Q: The target is a DUF2384 domain-containing protein from Gammaproteobacteria: MAVAANILPAYADPATRFGSEPKRLARLMELNVPREFDDVALARQVANGLPTTVVIAFARLLGRSRVIGLMIPEATYRRLRKEGKPLPREHSERIYEVGRVLDFLAQVYHGDLDRMVDFLSGPHPLLGGETPFDMARSSSAGAEAVLNLLRRAAAGVPV

The starting design is a 69-residue minibinder: MSEEKAEKVMEEIRKAMEEYKKEGIPFVKAFYKLYNKLEEVGKRYGATQEDIDKLEVRVYEELRELYKR

Predicted starting complex, target first:
Amino acid sequence: MAVAANILPAYADPATRFGSEPKRLARLMELNVPREFDDVALARQVANGLPTTVVIAFARLLGRSRVIGLMIPEATYRRLRKEGKPLPREHSERIYEVGRVLDFLAQVYHGDLDRMVDFLSGPHPLLGGETPFDMARSSSAGAEAVLNLLRRAAAGVPV
Amino acid sequence: MSEEKAEKVMEEIRKAMEEYKKEGIPFVKAFYKLYNKLEEVGKRYGATQEDIDKLEVRVYEELRELYKR
Repeated sequence: MAVAANILPAYADPATRFGSEPKRLARLMELNVPREFDDVALARQVANGLPTTVVIAFARLLGRSRVIGLMIPEATYRRLRKEGKPLPREHSERIYEVGRVLDFLAQVYHGDLDRMVDFLSGPHPLLGGETPFDMARSSSAGAEAVLNLLRRAAAGVPV
Repeated sequence: MSEEKAEKVMEEIRKAMEEYKKEGIPFVKAFYKLYNKLEEVGKRYGATQEDIDKLEVRVYEELRELYKR
């Protein structure tokens, strides 16, 4: 049985106040963060390396095969998990960028994980035939292109 | 691996979970310790790496639930 992240149902509840993007991303990553957690604190944590538990949090959202092997090499993940060490900066940054897209998708689709994954998996003509997932995990510019596509969809522009 | 053996592995892991929570070990550190215990205990019951990968998710989920309380 697939287990959704704790925060996804909250995206469907219009009465719920999430707070800032850094706090929403921390919840998607299932990080314990202080009340004053902001974008600078998130940036430092990504630069210093996210804990390997974030790999599991994302695997529960996206499926193991999209995360292990594609966002972080399997051997790297297994070694760091065994040693109790944080992810390297480069893989933490990939998780962060995909997390930004996931946060926006959850807002657009009201936490409907199946629809979020369907969007991420489908080749898109406005992304040159690449999937939004491949685009977002490849670079910050790619993640921004996907976010811009989503912003147009949210404004009622057909995508 | 049979469901019977998987439950025996998880019973040993749950004992450690309860101890770590009682000791106040932070969630991420507790998970690292439990993963290493899962490999050790799982090998005793003949678990493959695929079995360990599946049980890892169960361990993560149960630890999160325990630490919410």

Where do they meet?

A: The binder's second and third helices face a largely helical, positively charged site. It includes the target's Arg60, Arg64, Arg78, Arg81 and Lys82, with Thr53 and Ile56 offering a packing surface and Glu30 a negative charge. All structures and effects on binding here are computed predictions, not measurements.

Q: Is binding impaired by R64P with K68Q?

A: Yes, it is predicted to be severely impaired. In helix 3, the binder's Arg64 forms a salt bridge with target Glu30, while Lys68 has no steady partner. Proline removes that charge and may distort the helix, but the candidate cannot be placed reliably, and neither mutation is isolated.

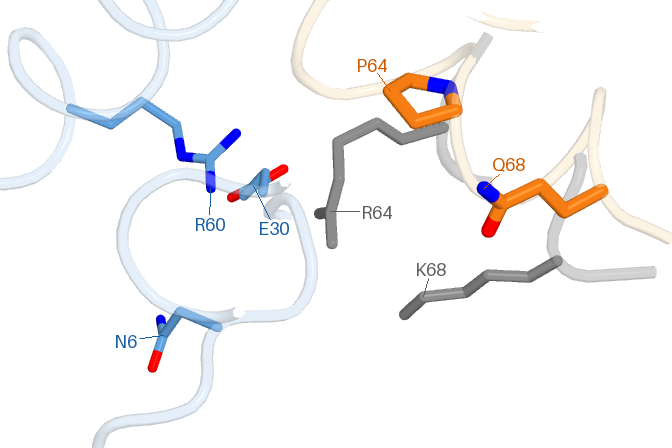
R64P and K68Q near target Asn6, Glu30 and Arg60, with old side chains gray, new ones orange and target residues blue. Here and below, any dashes link polar atoms that lie close in one sampled model; the text goes by what most predictions agree on, which may be fewer bonds.

Q: Could Y32H with R64N give the binder a tighter hold?

A: No, the predicted hold stays similar, so the starting design remains the incumbent. In helix 2, histidine trades tyrosine's hydrogen bonds to target Thr52 for one to the backbone of target Arg81. Asn64 only grazes target Glu30, suggesting that the salt bridge there is dispensable or its loss is offset.

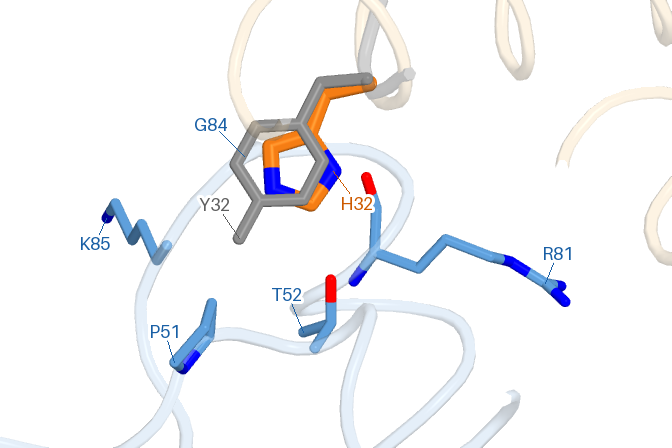
Y32H among target Pro51, Thr52, Arg81 and Gly84.

Q: Is the candidate with Y35W and E56D worse at binding than the incumbent?

A: Yes, far worse in the prediction. The binder's Tyr35 and Glu56 both engage target Arg81, and Glu56 also hydrogen-bonds to target Tyr77. The shorter aspartate may not reach these partners, though without a dependable pose either mutation could be responsible.

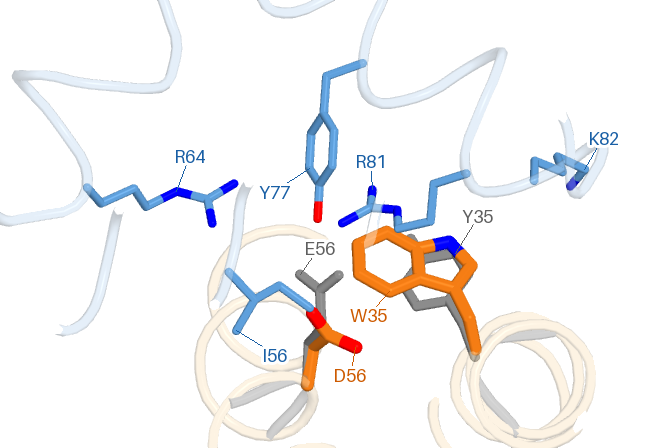
Y35W and E56D laid onto the earlier pose, near target Ile56, Tyr77 and Arg81.

Q: Do E39W and D53N impair binding?

A: Yes, predicted binding falls sharply, and no clear arrangement emerges. The binder's Glu39 pairs with target Lys82, and its Asp53 with target Arg64 and Arg78. Removing two negative charges probably suits this basic surface poorly.

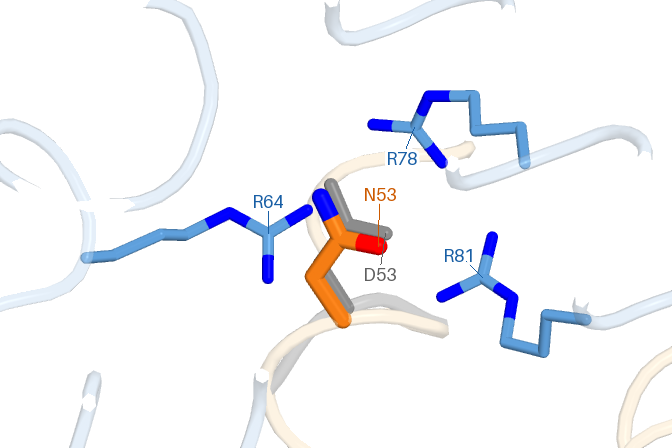
D53N overlaid on the earlier pose, beside target Arg64, Arg78 and Arg81.

Q: Could E39S with K68Q tighten the hold?

A: No, a looser hold is expected, with the binder's placement uncertain. Serine cannot reproduce Glu39's salt bridge to target Lys82. That seems the likelier cause, since the binder's Lys68 has no steady contact to lose.

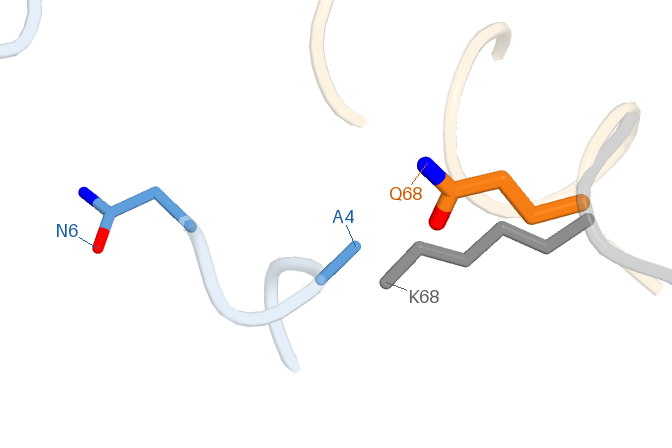
K68Q near target Ala4 and Asn6.

Q: Does the Y32K and D53E candidate bind worse than the incumbent?

A: Yes, it is predicted to be much worse. Lysine replaces the tyrosine that bonds to target Thr52 and brings positive charge toward a basic site. Glutamate keeps the charge facing target Arg64 and Arg78 but lengthens the side chain. No reliable pose shows which matters.

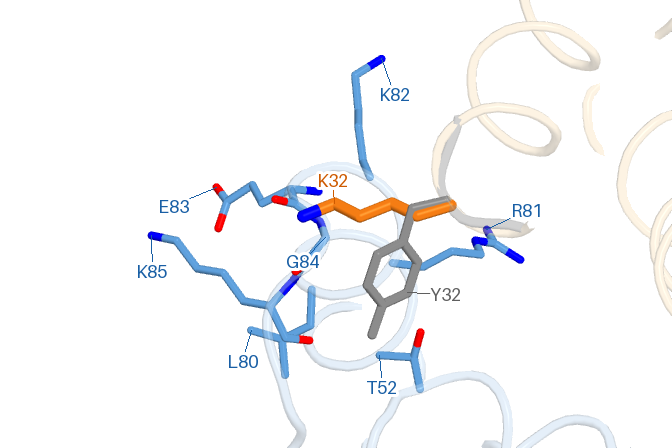
Y32K laid onto the earlier pose, near target Thr52, Arg81, Lys82 and Gly84.

Q: Is binding impaired by K68L alone?

A: Not at all; predicted binding is enhanced. Where lysine has no lasting contact, leucine at the end of helix 3 rests against target Val3, plausibly adding a small hydrophobic patch. This candidate becomes the incumbent.

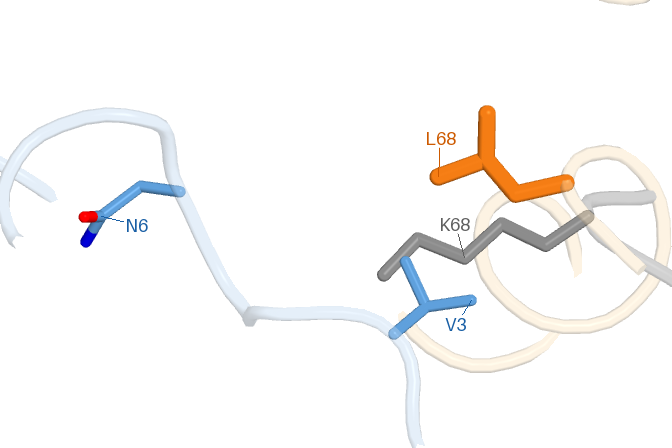
K68L beside target Val3 and Asn6.

Q: Could F27Q give a tighter hold?

A: No, the modelled hold is looser. In the incumbent, Phe27 of helix 2 lies against target Thr53. Glutamine instead hydrogen-bonds to target Asn32, and the binder's Val28 also loses touch with Thr53. The polar bond apparently does not repay the lost packing.

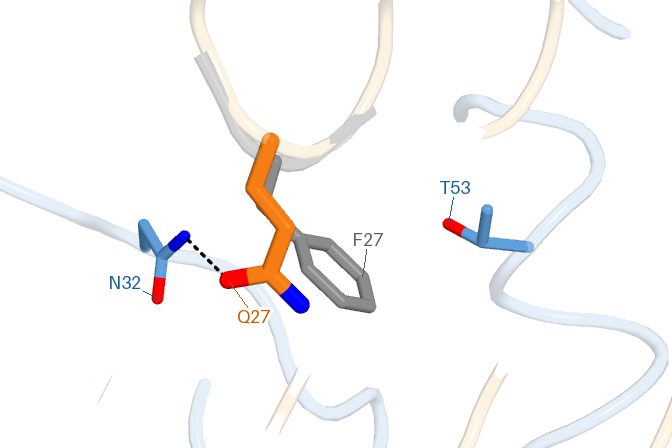
F27Q with target Asn32 and Thr53.

Q: Is the Q49W and E56Q candidate a worse binder than the incumbent?

A: Yes, far worse by prediction, with no trustworthy pose. Tryptophan adds bulk where the binder's Gln49 meets target Arg78. Glutamine at 56 retains glutamate's length but cannot form its salt bridge to target Arg81. Either could account for the drop.

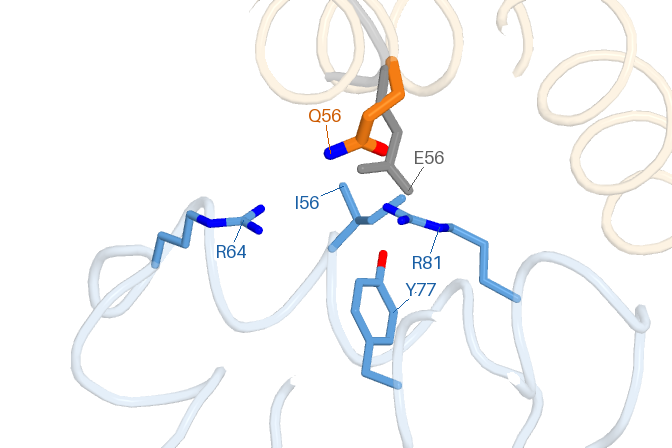
E56Q overlaid on the earlier pose, among target Ile56, Arg64, Tyr77 and Arg81.

Q: Does D53K impair binding?

A: Yes, the predicted loss is large. The binder's Asp53 bridges target Arg64 and Arg78, though it also lies near the target's acidic Glu74. Lysine's contacts are unresolved, but repulsion from the arginines probably outweighs any attraction to Glu74.

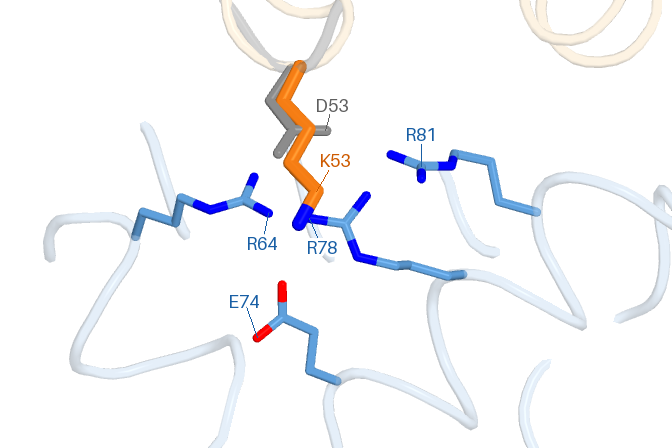
D53K laid onto the earlier pose, near target Arg64, Glu74, Arg78 and Arg81.

Q: Could N36Y strengthen the binder's hold?

A: No, the computed hold is far looser. Asn36 in helix 2 hydrogen-bonds to the backbone of target Lys82. A bulky ring may not fit so close to the main chain, although the candidate's placement is too uncertain to confirm that.

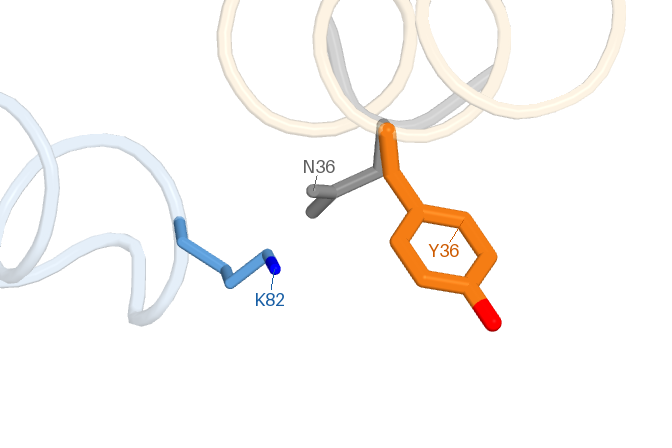
N36Y beside target Lys82.

Q: Is the candidate with Y32F and R64Y worse than the incumbent?

A: Yes, its predicted binding is far worse. Phe32 lies against target Lys82, Glu83 and Gly84 but lacks the hydroxyl for bonding to Thr52. Tyr64 still touches target Glu30, without a salt bridge. Y32H with R64N gives up the same bonds with little effect, so those losses alone don't explain this.

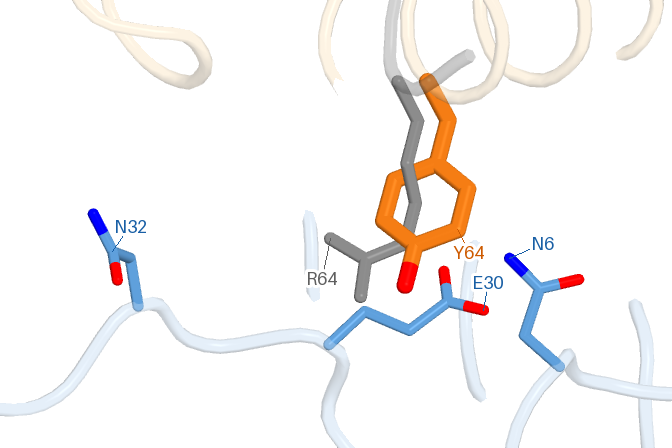
R64Y near target Asn6, Glu30 and Asn32.

Q: Is binding impaired by Y32T with Y35W?

A: No, it is predicted to improve, and both mutations join K68L in the incumbent. Thr32 still meets target Gly84 and Trp35 lies against target Arg81, though both tyrosines' hydrogen bonds disappear. In helix 3, Asp53 gains a salt bridge to target Arg81, Glu56 packs against target Tyr77, and Val57 against target Arg60. The binder's Val28 and Gln49 lose packing with target Thr53 and Arg78. The gain may come from this resettling, with neither mutation credited alone.

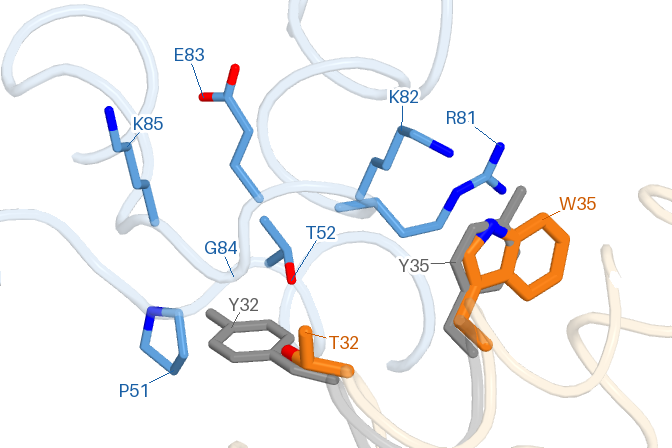
Y32T and Y35W among target Thr52, Arg81, Lys82 and Gly84.

Q: Could T32Y with W35N tighten the hold?

A: No, it is expected to loosen greatly. The two positions still touch target Gly84 and Arg81, and some earlier packing returns, but Asp53 loses its bridge to target Arg81 and Val57 leaves target Arg60. Since Tyr32 is tolerated in earlier incumbents, the missing ring at 35 is the likelier cause.

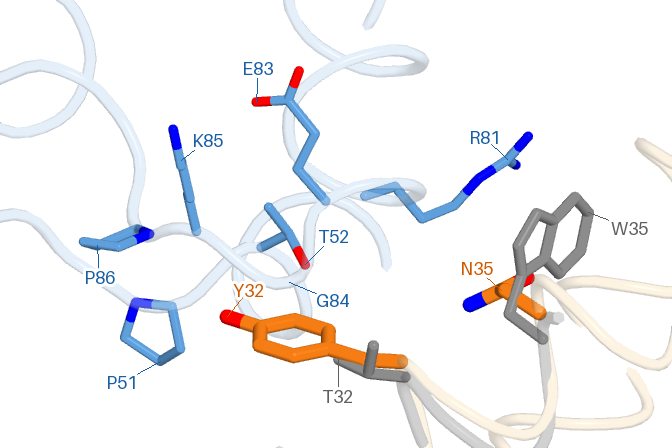
T32Y and W35N near target Pro51, Thr52, Arg81 and Gly84.

Q: Is the V57M candidate worse at binding than the incumbent?

A: Yes, worse as modelled. Valine touches only target Arg60, while methionine also reaches Ile56 and Ala59. However, the binder's Arg64 loses a hydrogen bond to the backbone of target Glu30. The longer side chain may nudge helix 3 out of position.

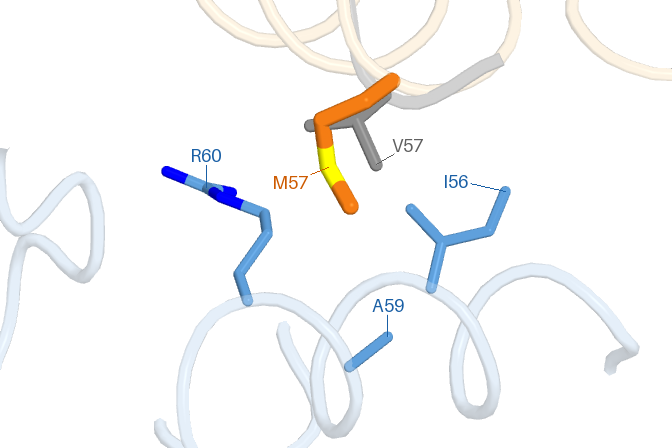
V57M against target Ile56, Ala59 and Arg60.

Q: Do Q49L and E61K impair binding?

A: Yes, heavily, according to the prediction. Leu49 packs against target Arg78, but Lys61 loses glutamate's salt bridge to target Arg60 and finds no steady partner. The binder's Asp53, Glu56 and Val57 shed contacts too. Charge reversal beside an arginine is a plausible cause.

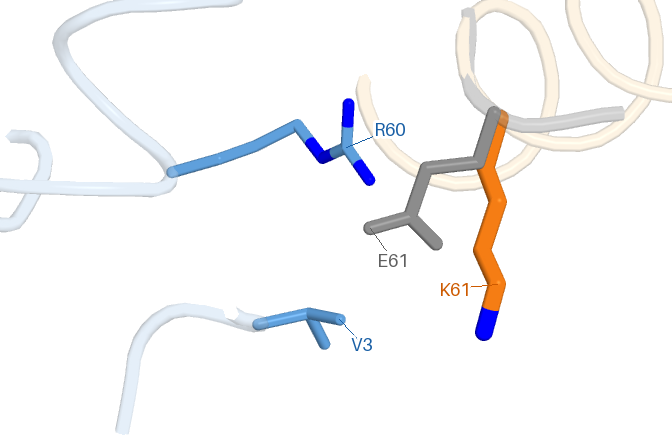
E61K with target Val3 and Arg60.

Q: Could K29P with D53E give a tighter hold?

A: Yes, a tighter hold is predicted, and both are carried forward. Position 29 makes no steady contact before or after. The incumbent's Asp53 bridges target Arg78 and Arg81, whereas Glu53 also reaches target Arg64 and no longer sits close to Glu74. Extra reach may explain the gain, though proline could contribute by shaping helix 2. The earlier loss with D53E may therefore reflect Y32K or the different surroundings.

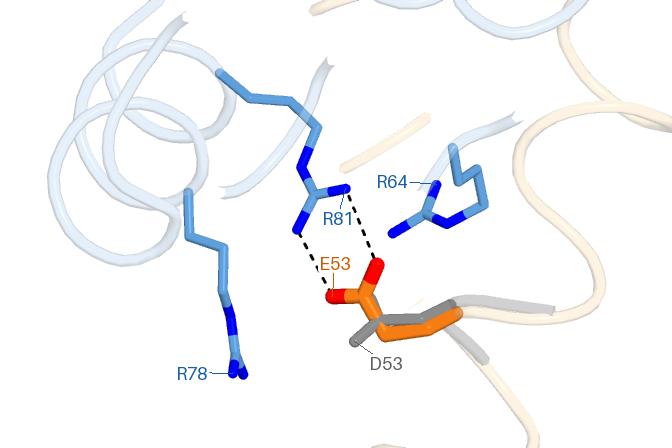
D53E among target Arg64, Arg78 and Arg81.

Q: Does the W35L and E53Q candidate bind worse than this incumbent?

A: Yes, far worse in the prediction, and it has no dependable pose. Leucine removes the ring lying against target Arg81, while glutamine removes the charge shared among the target's arginines. Both probably weaken the same patch.

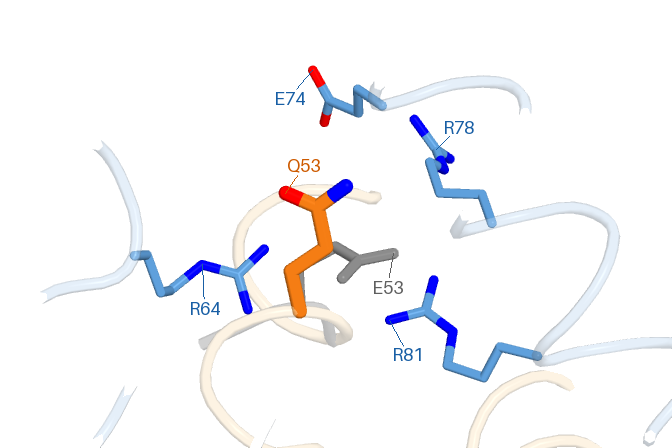
E53Q overlaid on the earlier pose, near target Arg64, Glu74, Arg78 and Arg81.

Q: Is binding impaired by Q49D with E61D?

A: Yes, predicted binding drops steeply despite the added negative charge. The binder's Gln49 only brushes target Arg78, whereas Glu61 both packs and pairs with target Arg60. Aspartate may be too short at 61, but the new contacts are uncertain.

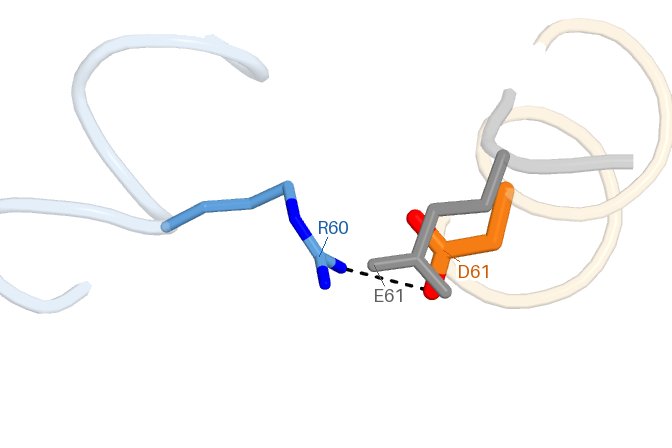
E61D beside target Arg60.

Q: Which design comes out best overall?

A: The one carrying K29P, Y32T, Y35W, D53E and K68L. It is predicted to bind far better than the start, with a confidently modelled interface. Its sequence is: MSEEKAEKVMEEIRKAMEEYKKEGIPFVPAFTKLWNKLEEVGKRYGATQEDIEKLEVRVYEELRELYLR

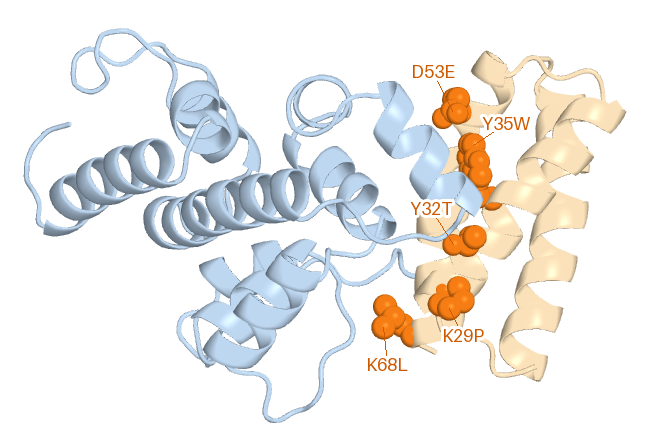
The final complex, with the target pale blue, the binder pale orange and side chains that differ from the start as orange spheres.

Q: What does this target want from a binder?

A: The predictions favor acidic side chains with enough reach. On helix 3, Glu53 and Glu56 engage the target's cluster of Arg64, Arg78 and Arg81, and Glu61 meets target Arg60. On helix 2, Glu39 pairs with target Lys82, while compact Asn36 bonds to that lysine's backbone.

They also favor aromatic packing: Trp35 against target Arg81, alongside a small Thr32, and Phe27 against target Thr53. The binder's Phe31 and Tyr60 cover target Thr53 and Ile56, though neither is varied. Valine is preferred to methionine at 57, and leucine to lysine at 68, although its contact with target Val3 is not a steady feature of the final interface.

The predictions argue against positive charge at 53, bulk at 36 and glutamine in place of the ring at 27. Less directly, since the evidence comes from paired mutations, they discourage removing the interface's negative charges, shortening Glu56 or Glu61, giving up the ring at 35, and putting proline at the binder's position 64.